Designing a minibinder against a Bacteroides acyltransferase

The target is an acyltransferase from Bacteroides, possibly just one domain of it. Its binding site includes a largely hydrophobic helical surface near the start of the chain.

Target sequence: MFHYQSKMEHILTNTLASFVQKKITIGREVAISWYVNIMDTDMHQIFDNDKQINCDQEIHIGNHVWIGANSFIGKNANISDNIIIGSSSFVKGTIKRSGYIYAGFPISPIKQFTKWL

Starting binder, a helical protein of 91 residues: SVMSVLFPNDDGSNQAQINRNVIRFLALLLKEVRKALAQSDSREAARQFRPFLRASREARRLAKNGGSTHQQVKRQFERVLQALERFADAA

Backbone model:
Amino acid sequence: MFHYQSKMEHILTNTLASFVQKKITIGREVAISWYVNIMDTDMHQIFDNDKQINCDQEIHIGNHVWIGANSFIGKNANISDNIIIGSSSFVKGTIKRSGYIYAGFPISPIKQFTKWL
Amino acid sequence: SVMSVLFPNDDGSNQAQINRNVIRFLALLLKEVRKALAQSDSREAARQFRPFLRASREARRLAKNGGSTHQQVKRQFERVLQALERFADAA
Repeated sequence: MFHYQSKMEHILTNTLASFVQKKITIGREVAISWYVNIMDTDMHQIFDNDKQINCDQEIHIGNHVWIGANSFIGKNANISDNIIIGSSSFVKGTIKRSGYIYAGFPISPIKQFTKWL
Repeated sequence: SVMSVLFPNDDGSNQAQINRNVIRFLALLLKEVRKALAQSDSREAARQFRPFLRASREARRLAKNGGSTHQQVKRQFERVLQALERFADAA
């Protein structure tokens, strides 16, 4: 007797294999200044009672993004195109307003810009 | 299983992360489905691709919408898997 792997199982197995690889994607024309940390993991497991409450999360950085020095780009960061992240920023979550400089804690759009080179 | 990987709990904890994982998985799944379609001569597989794509797009829309509940996203992803099964059977 042989086992026949269905086409659905094959598609899902390949998709899962790709999915379990943690992913950091960085677009074109991204300027990353000195001492920027980009971490898609907490490095450790965290539990509430017997339930793990953390996991690795992907990071996406769009096109034409300038990340200021000493910034931390954490898991779940999703930075849209044409954004400036000010120095010493802490980015977790979505940064979506293109054409803005983001800074502060919590991070927020602080000033519009026309272009950076 | 895929469901236990993407929906590790039902209490709504980490819903933003679950939604992001669903979006990323759907993108990877679509890539694999398109590869399978390109390798198939089946007209029925081509017909079944359309409802799969529609179900997948709706799941992505719900996962991106901050107002969607955990169960709304989960149920729509189950519909994606049902549409995938019909595509795979035809391919």

All structures and binding effects described here come from computation, and none is an experimental finding. Each design is built on the best so far, the baseline, and compared with it. Replacements are always in the binder.

1. What does Leu29Phe, in helix 2, do to the starting design? Prediction: it ranks lower. Leu29 packs against target Thr15, whereas the phenylalanine version has no reliable placement. A rigid aromatic ring may fit this spot poorly. The baseline stays.

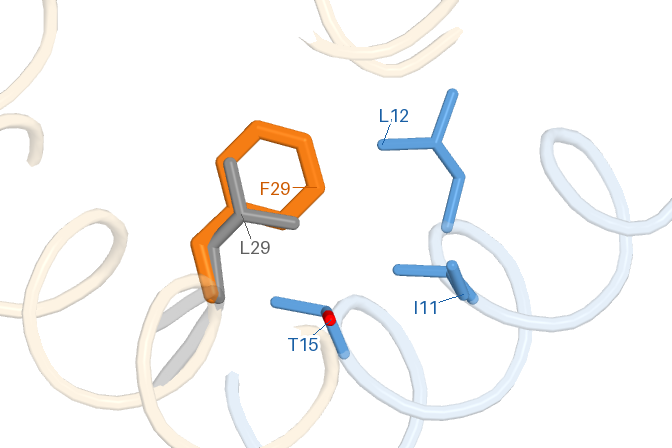
Leu29Phe near target Ile11, Leu12 and Thr15, with the old side chain in gray, the new in orange and target residues in blue. Only one of the repeated predictions is pictured each time, with dashes for its possible hydrogen bonds; the description keeps to bonds found in a majority of the models.

2. How does Ala88Asp, in helix 4, fare? Prediction: the modelled interface deteriorates. Ala88 rests against target Lys7 and Met8, and with aspartate the pose becomes uncertain. Although the lysine offers an opposite charge, there may be too little room for a carboxylate.

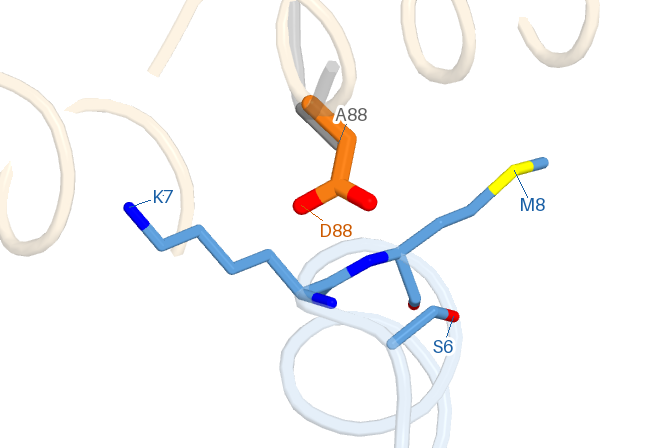
Ala88Asp beside target Ser6, Lys7 and Met8.

3. And Ala88Val, at the same position? Prediction: this design also ranks lower, with no dependable pose. Valine is uncharged, so charge cannot explain both losses. The approach to target Lys7 and Met8 probably suits a small residue that forms helices readily, and alanine stays.

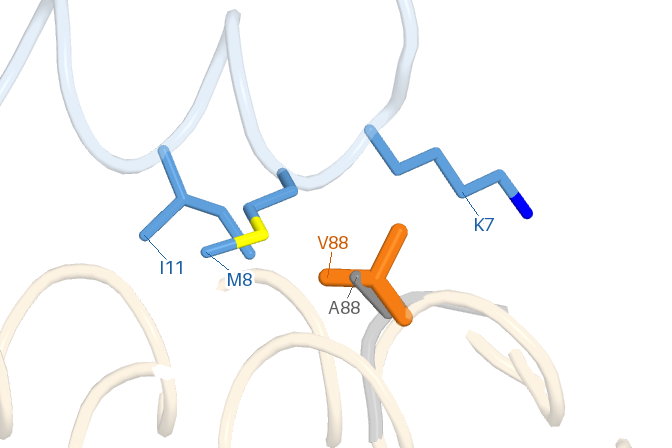
Ala88Val beside target Lys7, Met8 and Ile11.

4. What happens when Leu6Ile, in helix 1, accompanies Leu29Phe? Prediction: the design is expected to be a weaker binder. The leucines pack on target Phe19 and Thr15 respectively, and the variant cannot be placed with confidence. Leu29Phe already loses ground alone, so the effect of Leu6Ile is unresolved.

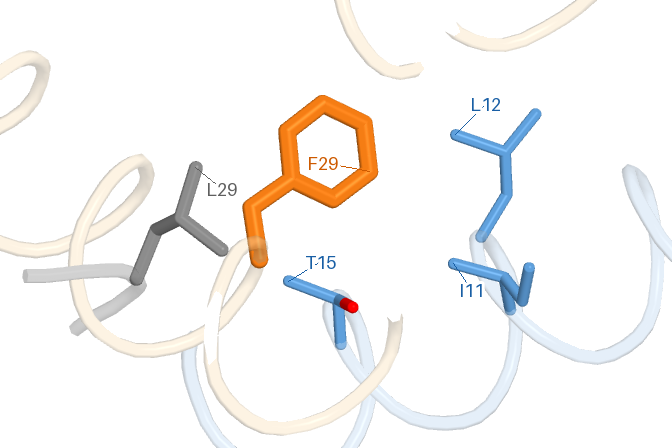
Leu29Phe near target Ile11, Leu12 and Thr15.

5. What about Leu29Tyr with Ala36Gln, both in helix 2? Prediction: the pair ranks far lower. In the baseline, Leu29 meets target Thr15 and Ala36 only grazes target Ile11; the variant has no convincing pose. Both side chains grow larger and more polar, and either could be responsible.

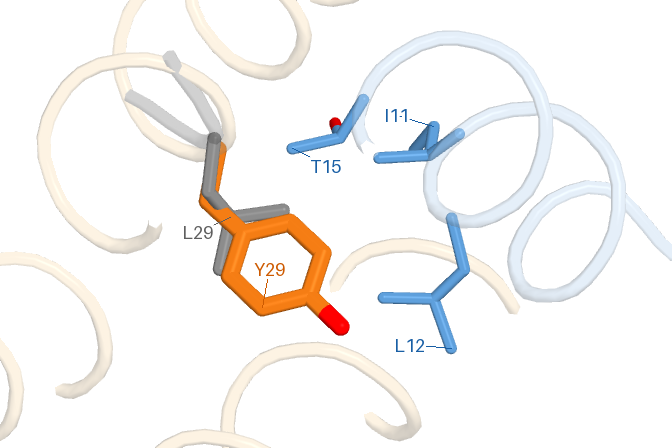
Leu29Tyr near target Ile11, Leu12 and Thr15.

6. How does Leu29Gln compare? Prediction: the modelled interface deteriorates. Glutamine is flexible and could in principle hydrogen-bond to target Thr15, yet no trustworthy pose emerges. Taken with the aromatic replacements, this suggests that both leucine's shape and its nonpolar character matter.

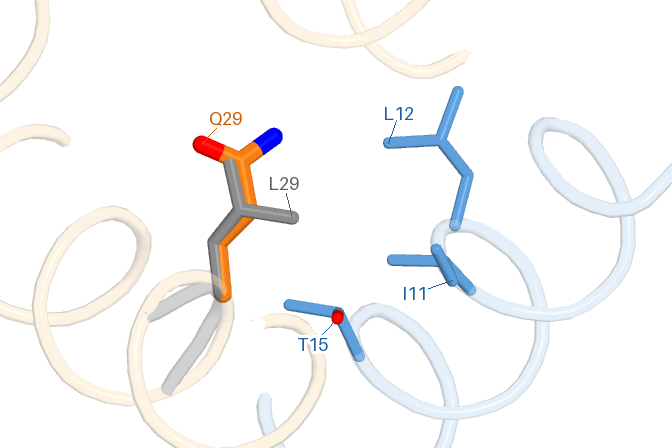
Leu29Gln near target Ile11, Leu12 and Thr15.

7. What follows from Asn21Val, in helix 2? Prediction: a lower rank. Asn21 lies against target Phe19, and valine leaves the binder's position in doubt. A more hydrophobic neighbour does not automatically suit an aromatic ring; asparagine's compact, flat amide may simply fit better.

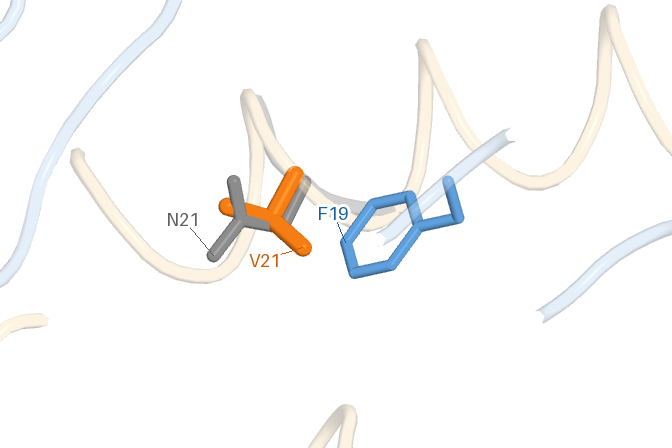
Asn21Val beside target Phe19.

8. Where does Leu28Thr, further along helix 2, leave the design? Prediction: it is expected to be a weaker binder. Leu28 covers target Ser18 and Phe19, while the threonine version finds no reliable pose. The shorter, more polar side chain probably cannot supply the same nonpolar surface.

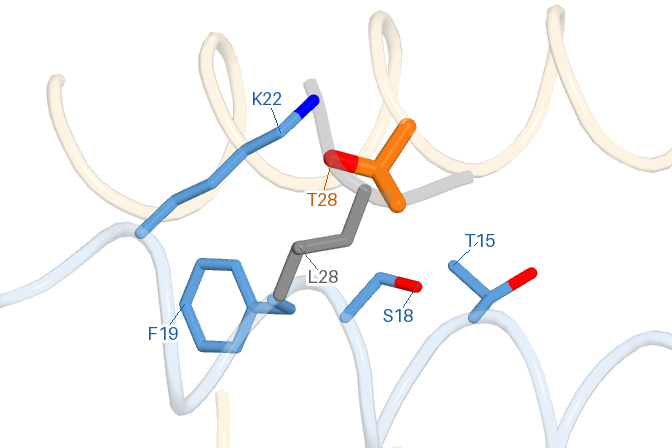
Leu28Thr near target Thr15, Ser18, Phe19 and Lys22.

9. What is the effect of Leu84Phe, in helix 4? Prediction: the design ranks lower. Leu84 nestles among target Met8, Ile11 and Leu12, and with phenylalanine the arrangement is uncertain. This hydrophobic patch may match leucine's shape better than a broad ring. The starting design remains the baseline.

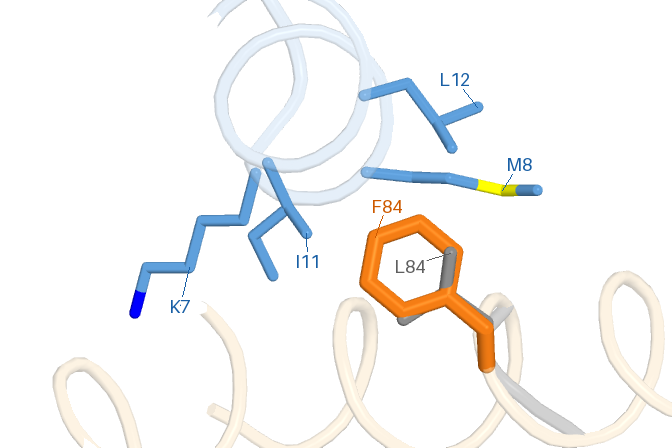
Leu84Phe among target Lys7, Met8, Ile11 and Leu12.

10. How does Arg24Lys, in helix 2, perform? Prediction: the rank is essentially unchanged. Lysine keeps the salt bridge to target Glu58 and the packing on target Phe19, but loses arginine's hydrogen bond to the Phe19 backbone and its packing on Glu58. A long, positive side chain seems sufficient in this pose. Arginine is retained.

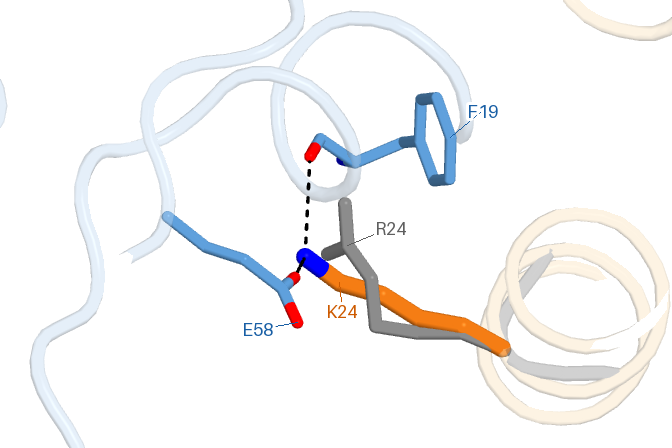
Arg24Lys with target Phe19 and Glu58.

11. What does Gly67Arg, in a loop, bring? Prediction: the modelled interface is about the same. Neither residue makes lasting contact with the target, so the added charge appears to have no partner. The replacement is not carried forward.

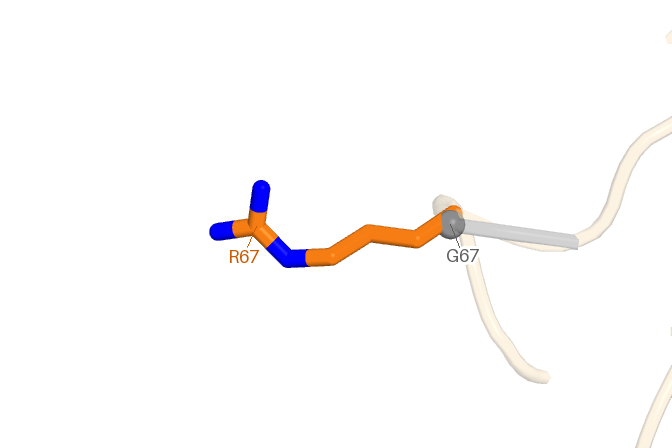
Gly67Arg, with no target residue close enough to be drawn.

12. How do Leu6Ile and Leu29Ile fare together? Prediction: they rank lower. The leucines' packing on target Phe19 and Thr15 gives way to an uncertain pose. Isoleucine is just as large and nonpolar but branches nearer the backbone, so shape may matter at either position or both.

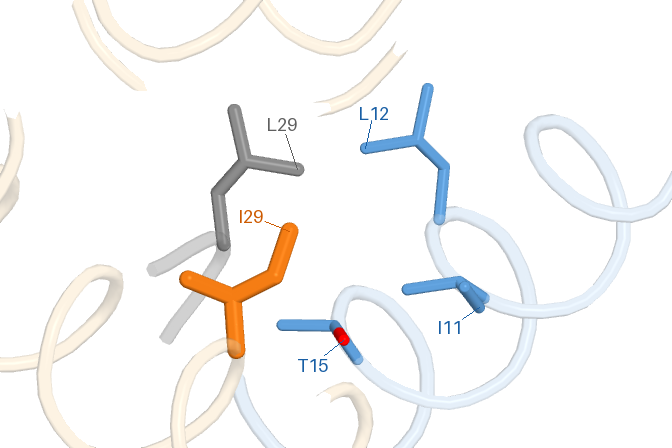
Leu29Ile near target Ile11, Leu12 and Thr15.

13. What comes of Arg20Trp, in helix 2? Prediction: the modelled interface improves. Arg20 hydrogen-bonds to target Asn76; tryptophan instead packs on target Ile26, Val36, Asn37 and Ile38, and the pose shifts. Binder Asn14 gains a hydrogen bond to the backbone of target Ile26, and binder Gln17 bonds to the backbone of target Ile24 and Ile26. The large ring plausibly anchors the binder on this mostly nonpolar patch, bringing the strand within reach. This design becomes the baseline.

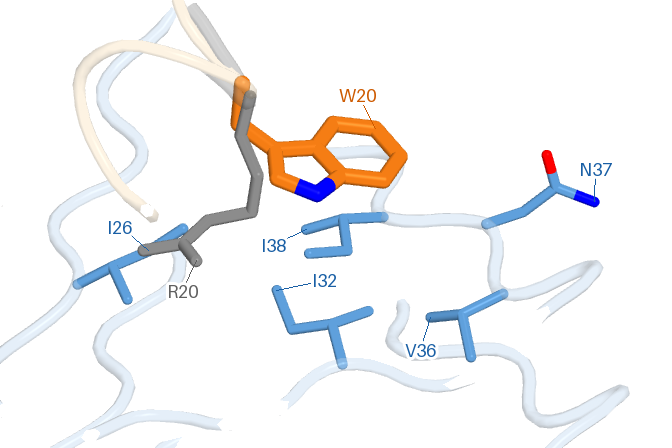
Arg20Trp among target Ile26, Ile32, Val36, Asn37 and Ile38.

14. What results from Leu28Met, in helix 2, with Lys64Arg, in helix 3? Prediction: the design ranks higher. Met28 preserves leucine's packing on target Ser18 and Phe19, consistent with a need for nonpolar reach. Lys64 has no persistent target contact, whereas Arg64 hydrogen-bonds to the backbone of target Val36. That bond may help, but neither replacement is tested alone. Both enter the baseline.

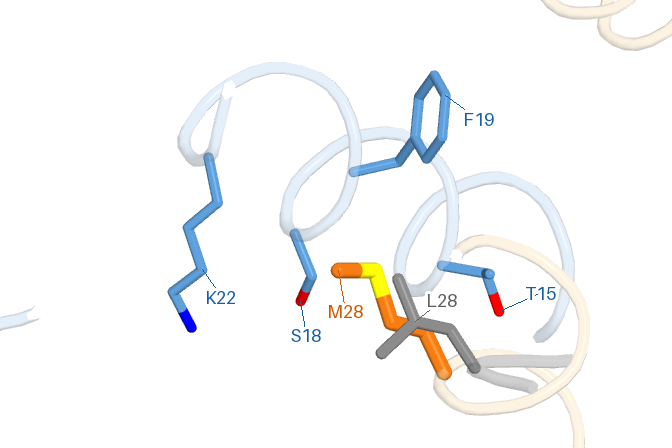
Leu28Met near target Thr15, Ser18, Phe19 and Lys22.

15. How does the new baseline respond to Leu6Tyr? Prediction: it is expected to be a far weaker binder. Leu6 packs on target Phe19, and although aromatic rings can pair well, tyrosine yields no credible pose. Its shape or its hydroxyl may be hard to accommodate here.

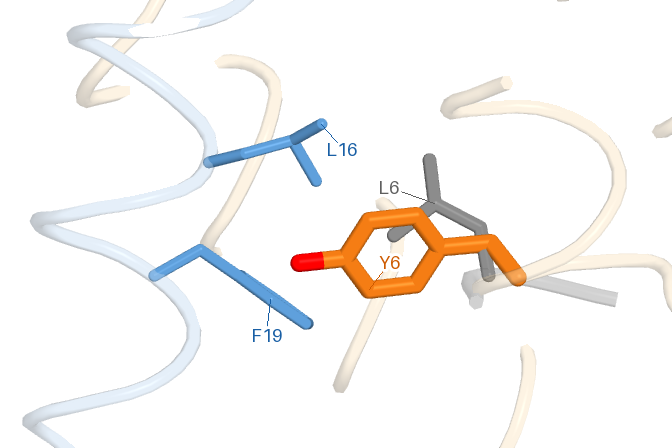
Leu6Tyr near target Leu16 and Phe19.

16. What about Leu6Glu together with Leu84Met? Prediction: the modelled interface deteriorates sharply. Leu6 meets target Phe19 and Leu84 meets target Met8, Ile11 and Leu12, but the variant cannot be positioned reliably. A charge beside Phe19 is a plausible cause, though methionine may contribute. Both leucines stay.

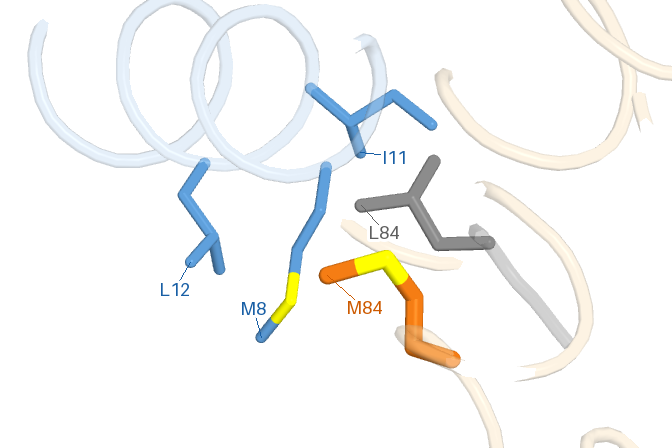
Leu84Met among target Met8, Ile11 and Leu12.

17. What does Gly66Pro, in the loop after helix 3, do? Prediction: the design ranks higher. Gly66 makes no steady contact, while proline packs on target Ser33 and Trp34, and binder Arg64 gains a hydrogen bond to target Asn37. Proline's ring offers nonpolar surface and may also stiffen the loop in a useful shape. It joins the baseline.

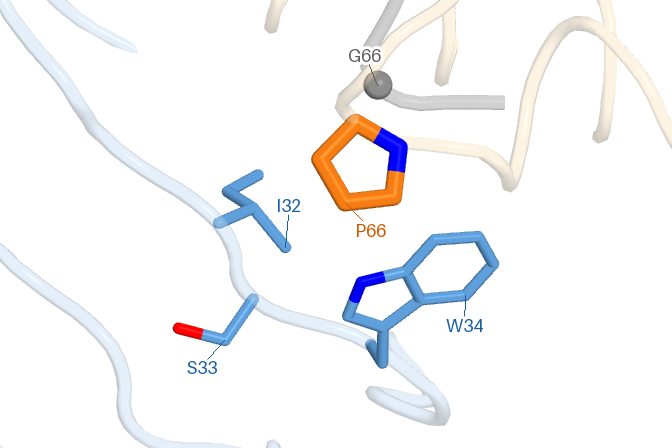
Gly66Pro beside target Ile32, Ser33 and Trp34.

18. How does Asn21His, in helix 2, compare? Prediction: it ranks lower. Histidine still packs on target Phe19 and adds a hydrogen bond to the backbone of target Ile24. However, binder Gln17 loses its own bond to that backbone and its packing on target Thr25. The new contact seems to come at a neighbour's expense, so asparagine stays.

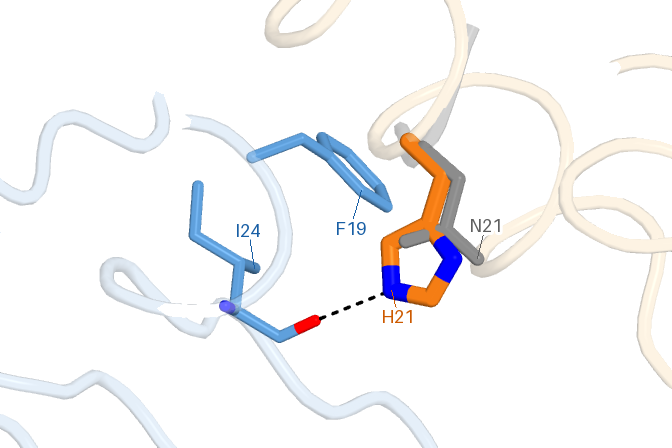
Asn21His with target Phe19 and Ile24.

The best design overall is design 17, carrying Arg20Trp, Leu28Met, Lys64Arg and Gly66Pro. It ranks far higher than the start, and its interface is predicted with confidence.

Final binder: SVMSVLFPNDDGSNQAQINWNVIRFLAMLLKEVRKALAQSDSREAARQFRPFLRASREARRLARNPGSTHQQVKRQFERVLQALERFADAA

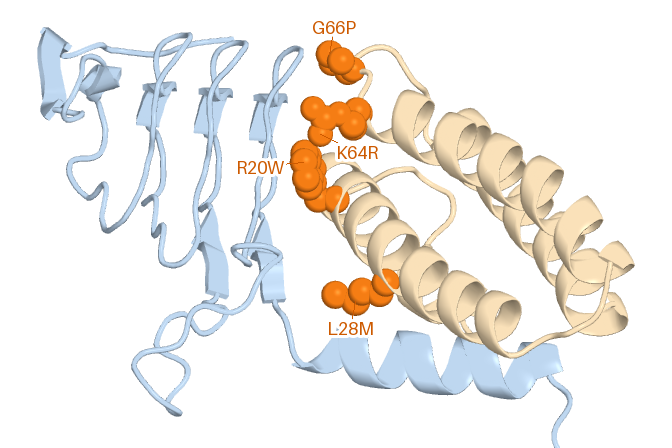
The final complex, with the target in pale blue, the binder in pale orange and side chains that differ from the start as orange spheres.

What, then, does this target want? Along its helical surface, from Met8 to Phe19, the predictions favor closely fitted nonpolar side chains: leucine at binder positions 6, 29 and 84, leucine or methionine at 28, and a small alanine at 88. Binder Val2, Val5 and Phe25, never varied, complete this face.

On the target's neighbouring strands and loops, the predictions favor a large aromatic ring at binder position 20, against target Ile26 and Ile38, and proline at 66, against target Trp34. Binder Asn14, Gln17, Arg24 and Arg64 supply hydrogen bonds to the target backbone, and asparagine is preferred at 21.

The predictions argue against aromatic rings at binder positions 6, 29 and 84, polar replacements at 28 and 29, and enlarging Ala88. They also discourage adding a hydrogen bond at the cost of a neighbour's established contacts.